Mutating a nanobody against a Christensenella cupin domain-containing protein

The target is a cupin domain-containing protein from Christensenella: MVRKELIHKTLEKCCDGNGVANIAYWLSDEENSPNLNMVATLSIAPGDSVGDHVHTGEAELYFIQKGEGEYHDNGKTYTVVPGDVVMCYDGDSHGIISTGSEDLVFHAVIVAS

The starting nanobody, numbered sequentially like the target, is: EVQLVESGGGLVRAGGSLRLSCAASLRTVGYNNYQIGWFRQDPGKEREFVAAIRKNDGPTSYPDSVKGRFTISKDNARNAVYLQMNNLKPEDTAVYYCAVAPFWSRSAAGYEYWGQGTQVTVSS

In silico complex, binder last:
Amino acid sequence: MVRKELIHKTLEKCCDGNGVANIAYWLSDEENSPNLNMVATLSIAPGDSVGDHVHTGEAELYFIQKGEGEYHDNGKTYTVVPGDVVMCYDGDSHGIISTGSEDLVFHAVIVAS
Amino acid sequence: EVQLVESGGGLVRAGGSLRLSCAASLRTVGYNNYQIGWFRQDPGKEREFVAAIRKNDGPTSYPDSVKGRFTISKDNARNAVYLQMNNLKPEDTAVYYCAVAPFWSRSAAGYEYWGQGTQVTVSS
């Protein structure tokens, strides 16, 4: 199958974070593989965030495409830049803050454990 | 194409119990796992978080005001979520809403889809 138009949503306070997340889902729930819980592109303005949260029964990666971020990994803090990959394993906590001068853009994949 | 339908509201005396149901039908959304939450609202006030459950794995979340009295559960085969409300108090009187968020949240702002609500009235 081929999808030509992504599913666009705007989510305020994503994971009880700050501001707004612009989300483009790549696939609908009917197009997903059973173990592929989500694939999407997120765009977050400077100062906005995805709040710290725990994954249970799933794991999540981000591929950073544009901008700069402060990534939280089980209480540790990292600067992330384009080309970086981050992984949140099942049972772990993560979050990210847009810290650069341009929007933070990353692709997110959630897989079931 | 999302539909959330609450049921099970009504009038009950203080100390009594009610069981709310939320029938959830989610189509053409970008995720397979999500959070179903219950919120409640008095007229002229903001929606208050009551309970939430993750669809696939079942972690639950409650504020202190209902912890130990309310229990959220799910039946994925029926696409339904339930709120068992025990030891009801007059301050539990409100319109109760079922809602869906793609990710973890206790904030009404984090929820994308909302039901029409069901009235719960607890008399003295």

All structures and binding changes here are computed predictions, unconfirmed by measurement.

Problem: Nanobody Asp57, in CDR2, only grazes target Thr56 and Gly57. What does D57N do?

Solution: Predicted binding is greatly reduced. Asn57 rests against target Thr56 and hydrogen-bonds to its backbone, and nanobody Arg54 gains a salt bridge to target Glu58. These gains leave the decline unexplained. The starting design remains the template, the best design so far.

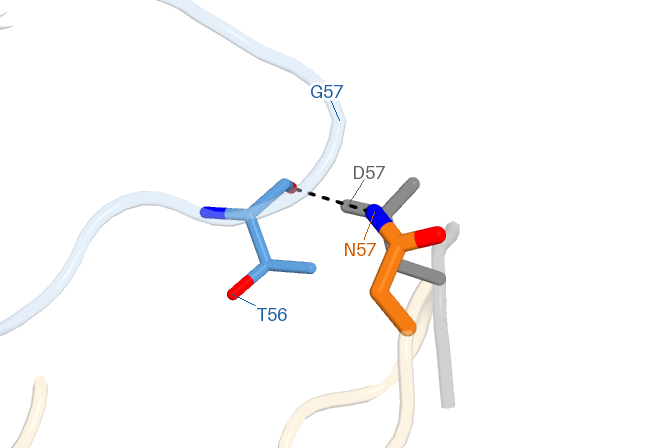
D57N beside target Thr56 and Gly57, with the old side chain gray, the new one orange and target residues blue. Throughout, dashed lines are the polar contacts of just the one model drawn; only those that persist from model to model count as bonds in the text.

Problem: Pro59, in CDR2, lies against target Thr56. How does P59S fare?

Solution: Computed binding goes down. Ser59 has no lasting target contact, so the proline ring's packing or rigidity probably helps.

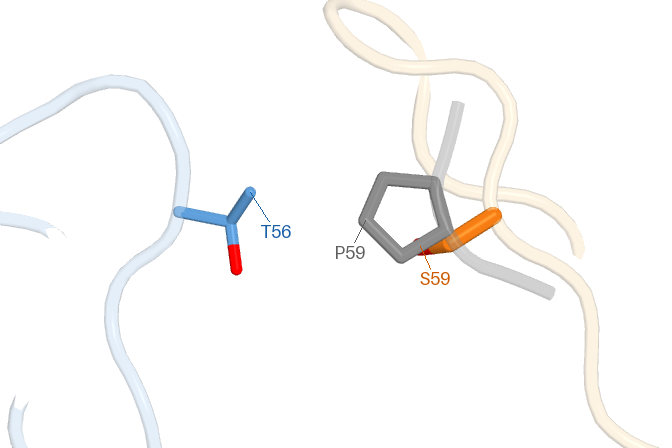
P59S beside target Thr56.

Problem: Gly30, in CDR1, lightly brushes several target residues, including Tyr25, Leu27 and Ser28. What follows from G30I?

Solution: The mutant is far inferior by the score. Ile30 meets target Ile7 and Tyr25, but nanobody Val29 loses its backbone hydrogen bond with target Asp29. The added bulk may displace the loop.

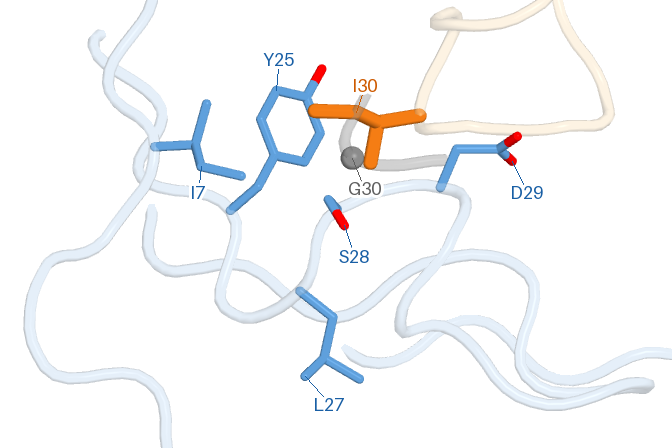
G30I among target Ile7, Tyr25, Leu27, Ser28 and Asp29.

Problem: Thr28, in CDR1, scarcely reaches target Asp29. What happens with T28K?

Solution: Predicted binding is improved, and this becomes the template. The Lys28 backbone hydrogen-bonds to target Asp29, and a positive charge plausibly suits the target's acidic Asp29 and Glu30.

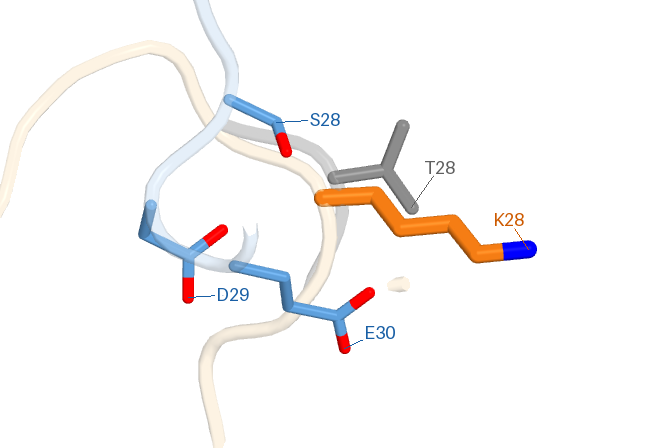
T28K near target Ser28, Asp29 and Glu30.

Problem: In CDR1, Asn32 contacts target Asp29 and Asn37 and bonds to the backbone of target Leu36 and Asn37. In CDR3, Ala109 touches target Lys13. What do N32R and A109G do together?

Solution: Computed binding goes up, and both mutations enter the template. Arg32 adds hydrogen bonds to the target backbone at Asp29 and the target's own Asn32, while Gly109 bonds backbone to backbone with target Glu12. Nearby CDR3 bonds to target Asp16 rearrange. Arginine's reach and glycine's close approach may both help, but this step cannot separate them.

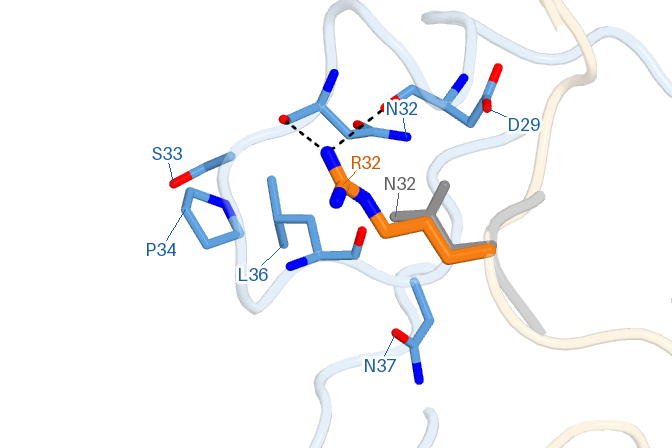
N32R among target Asp29, Asn32, Ser33, Pro34, Leu36 and Asn37.

Problem: Nanobody Gly30 skims the target around Tyr25, and Ser105, in CDR3, now only grazes target Lys13 and Asp16. How does G30A with S105A fare?

Solution: Predicted binding is sharply reduced, and the complex cannot be modelled reliably. Crowding at position 30 would agree with G30I, though either mutation could be responsible.

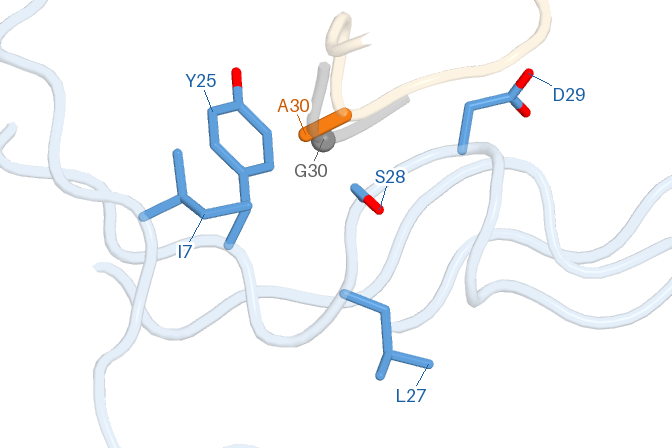
G30A with target Ile7, Tyr25, Leu27, Ser28 and Asp29.

Problem: Asn33, in CDR1, hydrogen-bonds to target Glu58. What does N33Y do?

Solution: Computed binding goes far down, and no trustworthy binding arrangement emerges. The large ring probably cannot replace a compact amide beside this carboxylate.

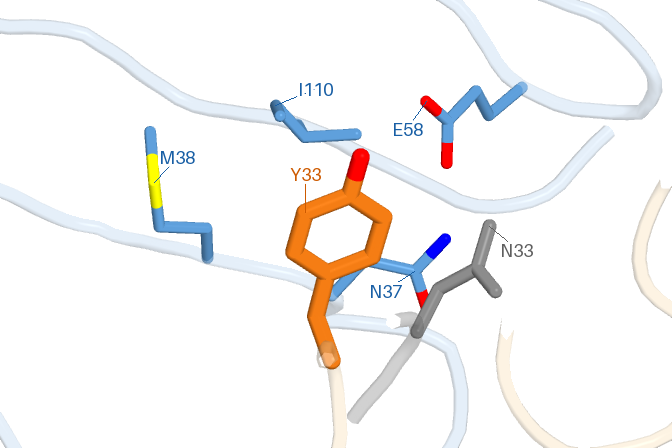
N33Y with target Asn37, Met38, Glu58 and Ile110.

Problem: Nanobody Gly109 shares a backbone hydrogen bond with target Glu12. What if G109A restores the original alanine while Arg32 stays?

Solution: The result is far inferior by the score. Ala109 touches target Glu12, but both it and nanobody Gly110 lack the template's backbone bonds to that residue. Glycine thus matters in this template, perhaps by permitting a particular loop shape.

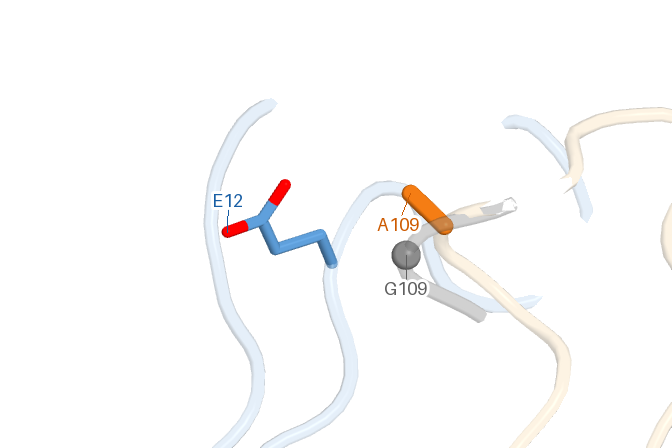
G109A beside target Glu12.

Problem: Glu112, in CDR3, lies against target Lys9, Leu11 and Tyr25, hydrogen-bonding to the tyrosine. What follows from E112N?

Solution: Predicted binding is reduced. Asn112 still touches target Lys9 and bonds to the backbone of target Thr10, but loses the other two partners. Glutamate's length, and its negative charge near the lysine, probably fit better.

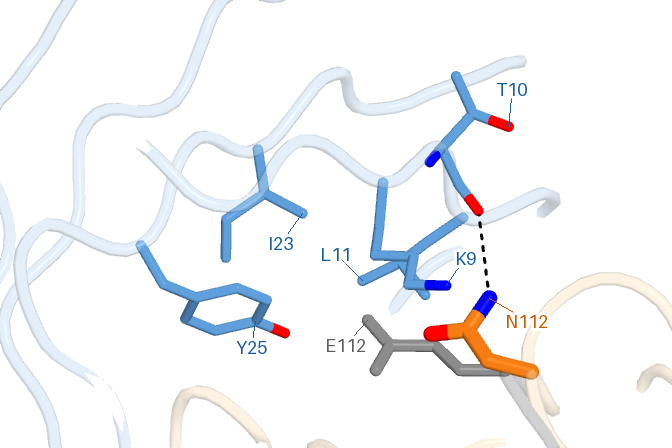
E112N among target Lys9, Thr10, Leu11, Ile23 and Tyr25.

Problem: Pro102, in CDR3, rests on target Leu11. How does P102Y compare?

Solution: Computed binding goes down steeply. Tyr102 hydrogen-bonds to target Asp29 instead, while nanobody Lys28 and Val29 lose their backbone bonds to that residue. The tyrosine appears to disturb CDR1's hold.

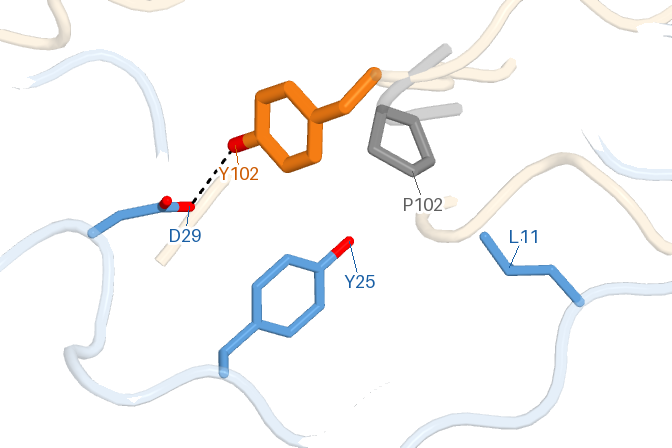
P102Y with target Leu11, Tyr25 and Asp29.

Problem: Gln35, in CDR1, has no persistent target contact. What does Q35A do?

Solution: The mutant is superior by the score and becomes the template. Ala35 also lacks a steady contact, but nanobody Asn56 and Asp57 now engage target Thr56, and nanobody Phe103 trades target Leu11 and Ile23 for His53. The effect seems indirect, with a smaller side chain letting neighboring loops settle differently.

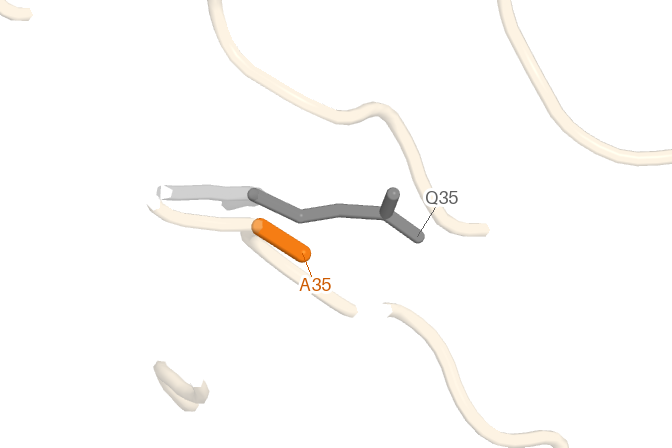
Q35A, with no target residue near enough to draw.

Problem: Nanobody Gly109 still bonds to the backbone of target Glu12. What happens with G109Y?

Solution: Predicted binding is greatly reduced. Tyr109 keeps that bond and adds packing against the same residue, so contacts alone do not explain the drop. Taken with G109A, it suggests that glycine's backbone freedom matters.

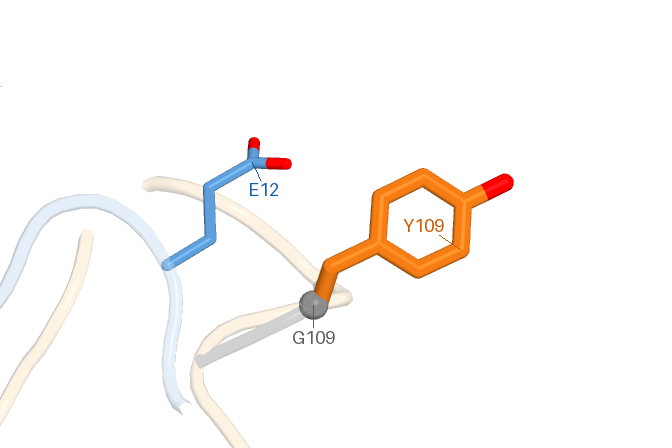
G109Y beside target Glu12.

Problem: Leu26, in CDR1, makes only glancing contact with target Asp29. How does L26I fare?

Solution: It is far inferior by the score. Ile26 has no stable target contact, nanobody Val29 loses a backbone bond with target Asp29, and nanobody Tyr31 leaves target Tyr25 and Met38. Branching closer to the backbone may reshape CDR1.

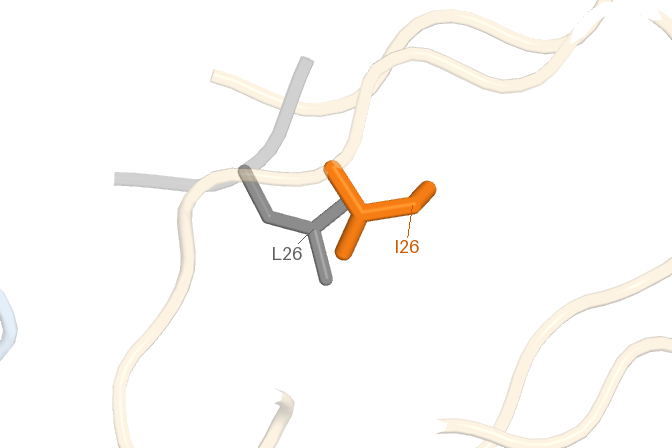
L26I, with no target residue within drawing range.

Problem: Nanobody Lys28 bonds through its backbone to target Asp29 and leans on target Glu30. What does K28M do?

Solution: Computed binding goes down sharply. Met28 hardly reaches target Asp29, and nanobody Val29 loses its bonds there too. Since methionine is also long, lysine's advantage over it and threonine may lie in charge.

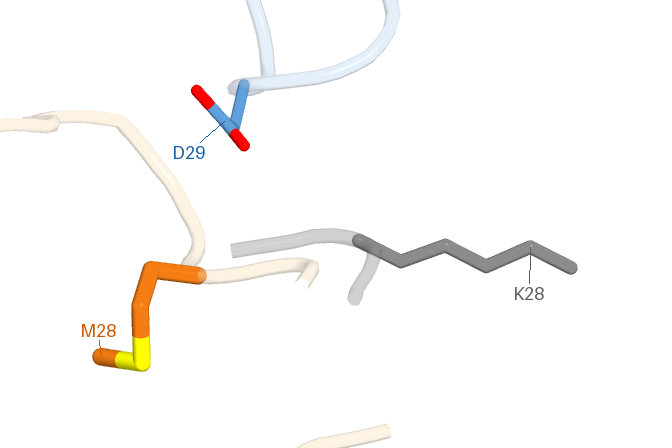
K28M near target Asp29, with the old binder laid onto the new pose.

Problem: Phe103, in CDR3, nestles among target Cys14, Cys15, Met38, His53 and His55. What follows from F103L?

Solution: Predicted binding is essentially unchanged, and the template keeps phenylalanine. Leu103 retains contact with target Cys14, Cys15 and His53, suggesting that a smaller hydrophobic side chain suffices.

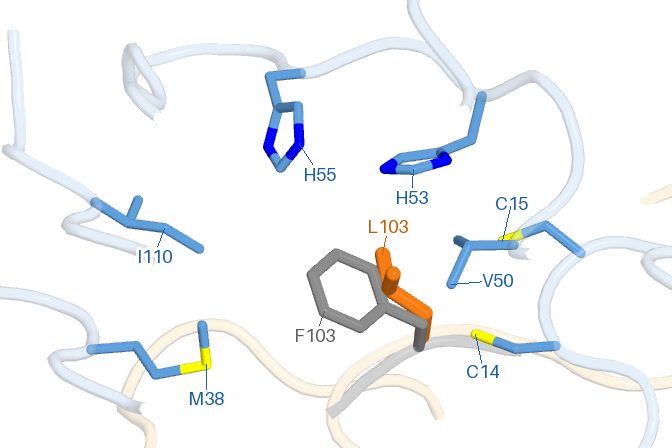
F103L among target Cys14, Cys15, Met38, Val50, His53, His55 and Ile110.

Problem: Nanobody Asn33 sits against target Glu58 and hydrogen-bonds to it. How does N33I compare?

Solution: Predicted binding is strongly reduced. Ile33 finds no steady partner, the nanobody shifts, and its Lys28 and Val29 lose their bonds to target Asp29. As with tyrosine, losing a small hydrogen-bond donor is the likely cause.

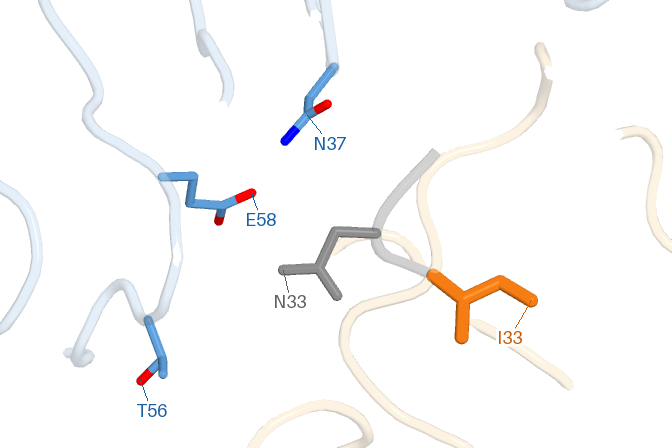
N33I with target Asn37, Thr56 and Glu58.

The best design carries T28K, N32R, Q35A and A109G, and is far superior to the start by the score: EVQLVESGGGLVRAGGSLRLSCAASLRKVGYRNYAIGWFRQDPGKEREFVAAIRKNDGPTSYPDSVKGRFTISKDNARNAVYLQMNNLKPEDTAVYYCAVAPFWSRSAGGYEYWGQGTQVTVSS

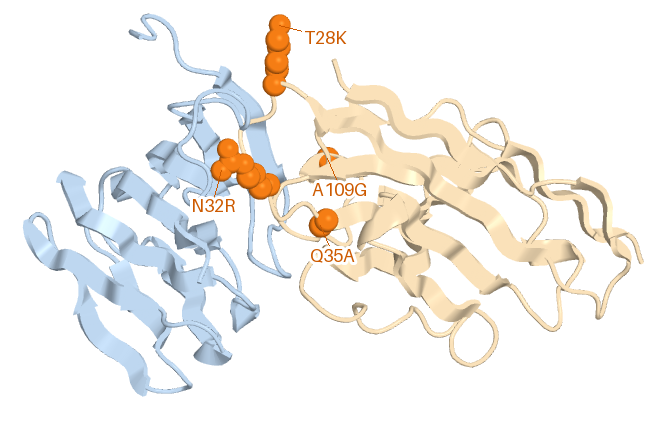
The final complex, with the target pale blue, the binder pale orange and side chains that differ from the start as orange spheres.

The predictions favor a CDR1 whose backbone bonds to target Asp29. That goes with a positive lysine at nanobody position 28, leucine at 26 and glycine at 30. Nanobody Arg32 reaches several target backbone groups, although its separate benefit is not established. Position 33 is best served by asparagine's small amide facing target Glu58, and position 35 by a small alanine, which accompanies CDR2 contacts with target Thr56.

In CDR3, the predictions favor Pro102 against target Leu11, a hydrophobic phenylalanine or leucine at 103 beside target Cys14 and Cys15, Gly109 at the backbone of target Glu12, and a long, acidic Glu112 by target Lys9 and Tyr25. They disfavor added bulk at nanobody positions 30, 102 and 109, large or nonpolar replacements at 33, and the CDR2 mutations D57N and P59S. New contacts alone are a poor guide: every mutant seen to lose the backbone bond between nanobody Val29 and target Asp29 gains contacts elsewhere, yet its predicted binding is greatly reduced.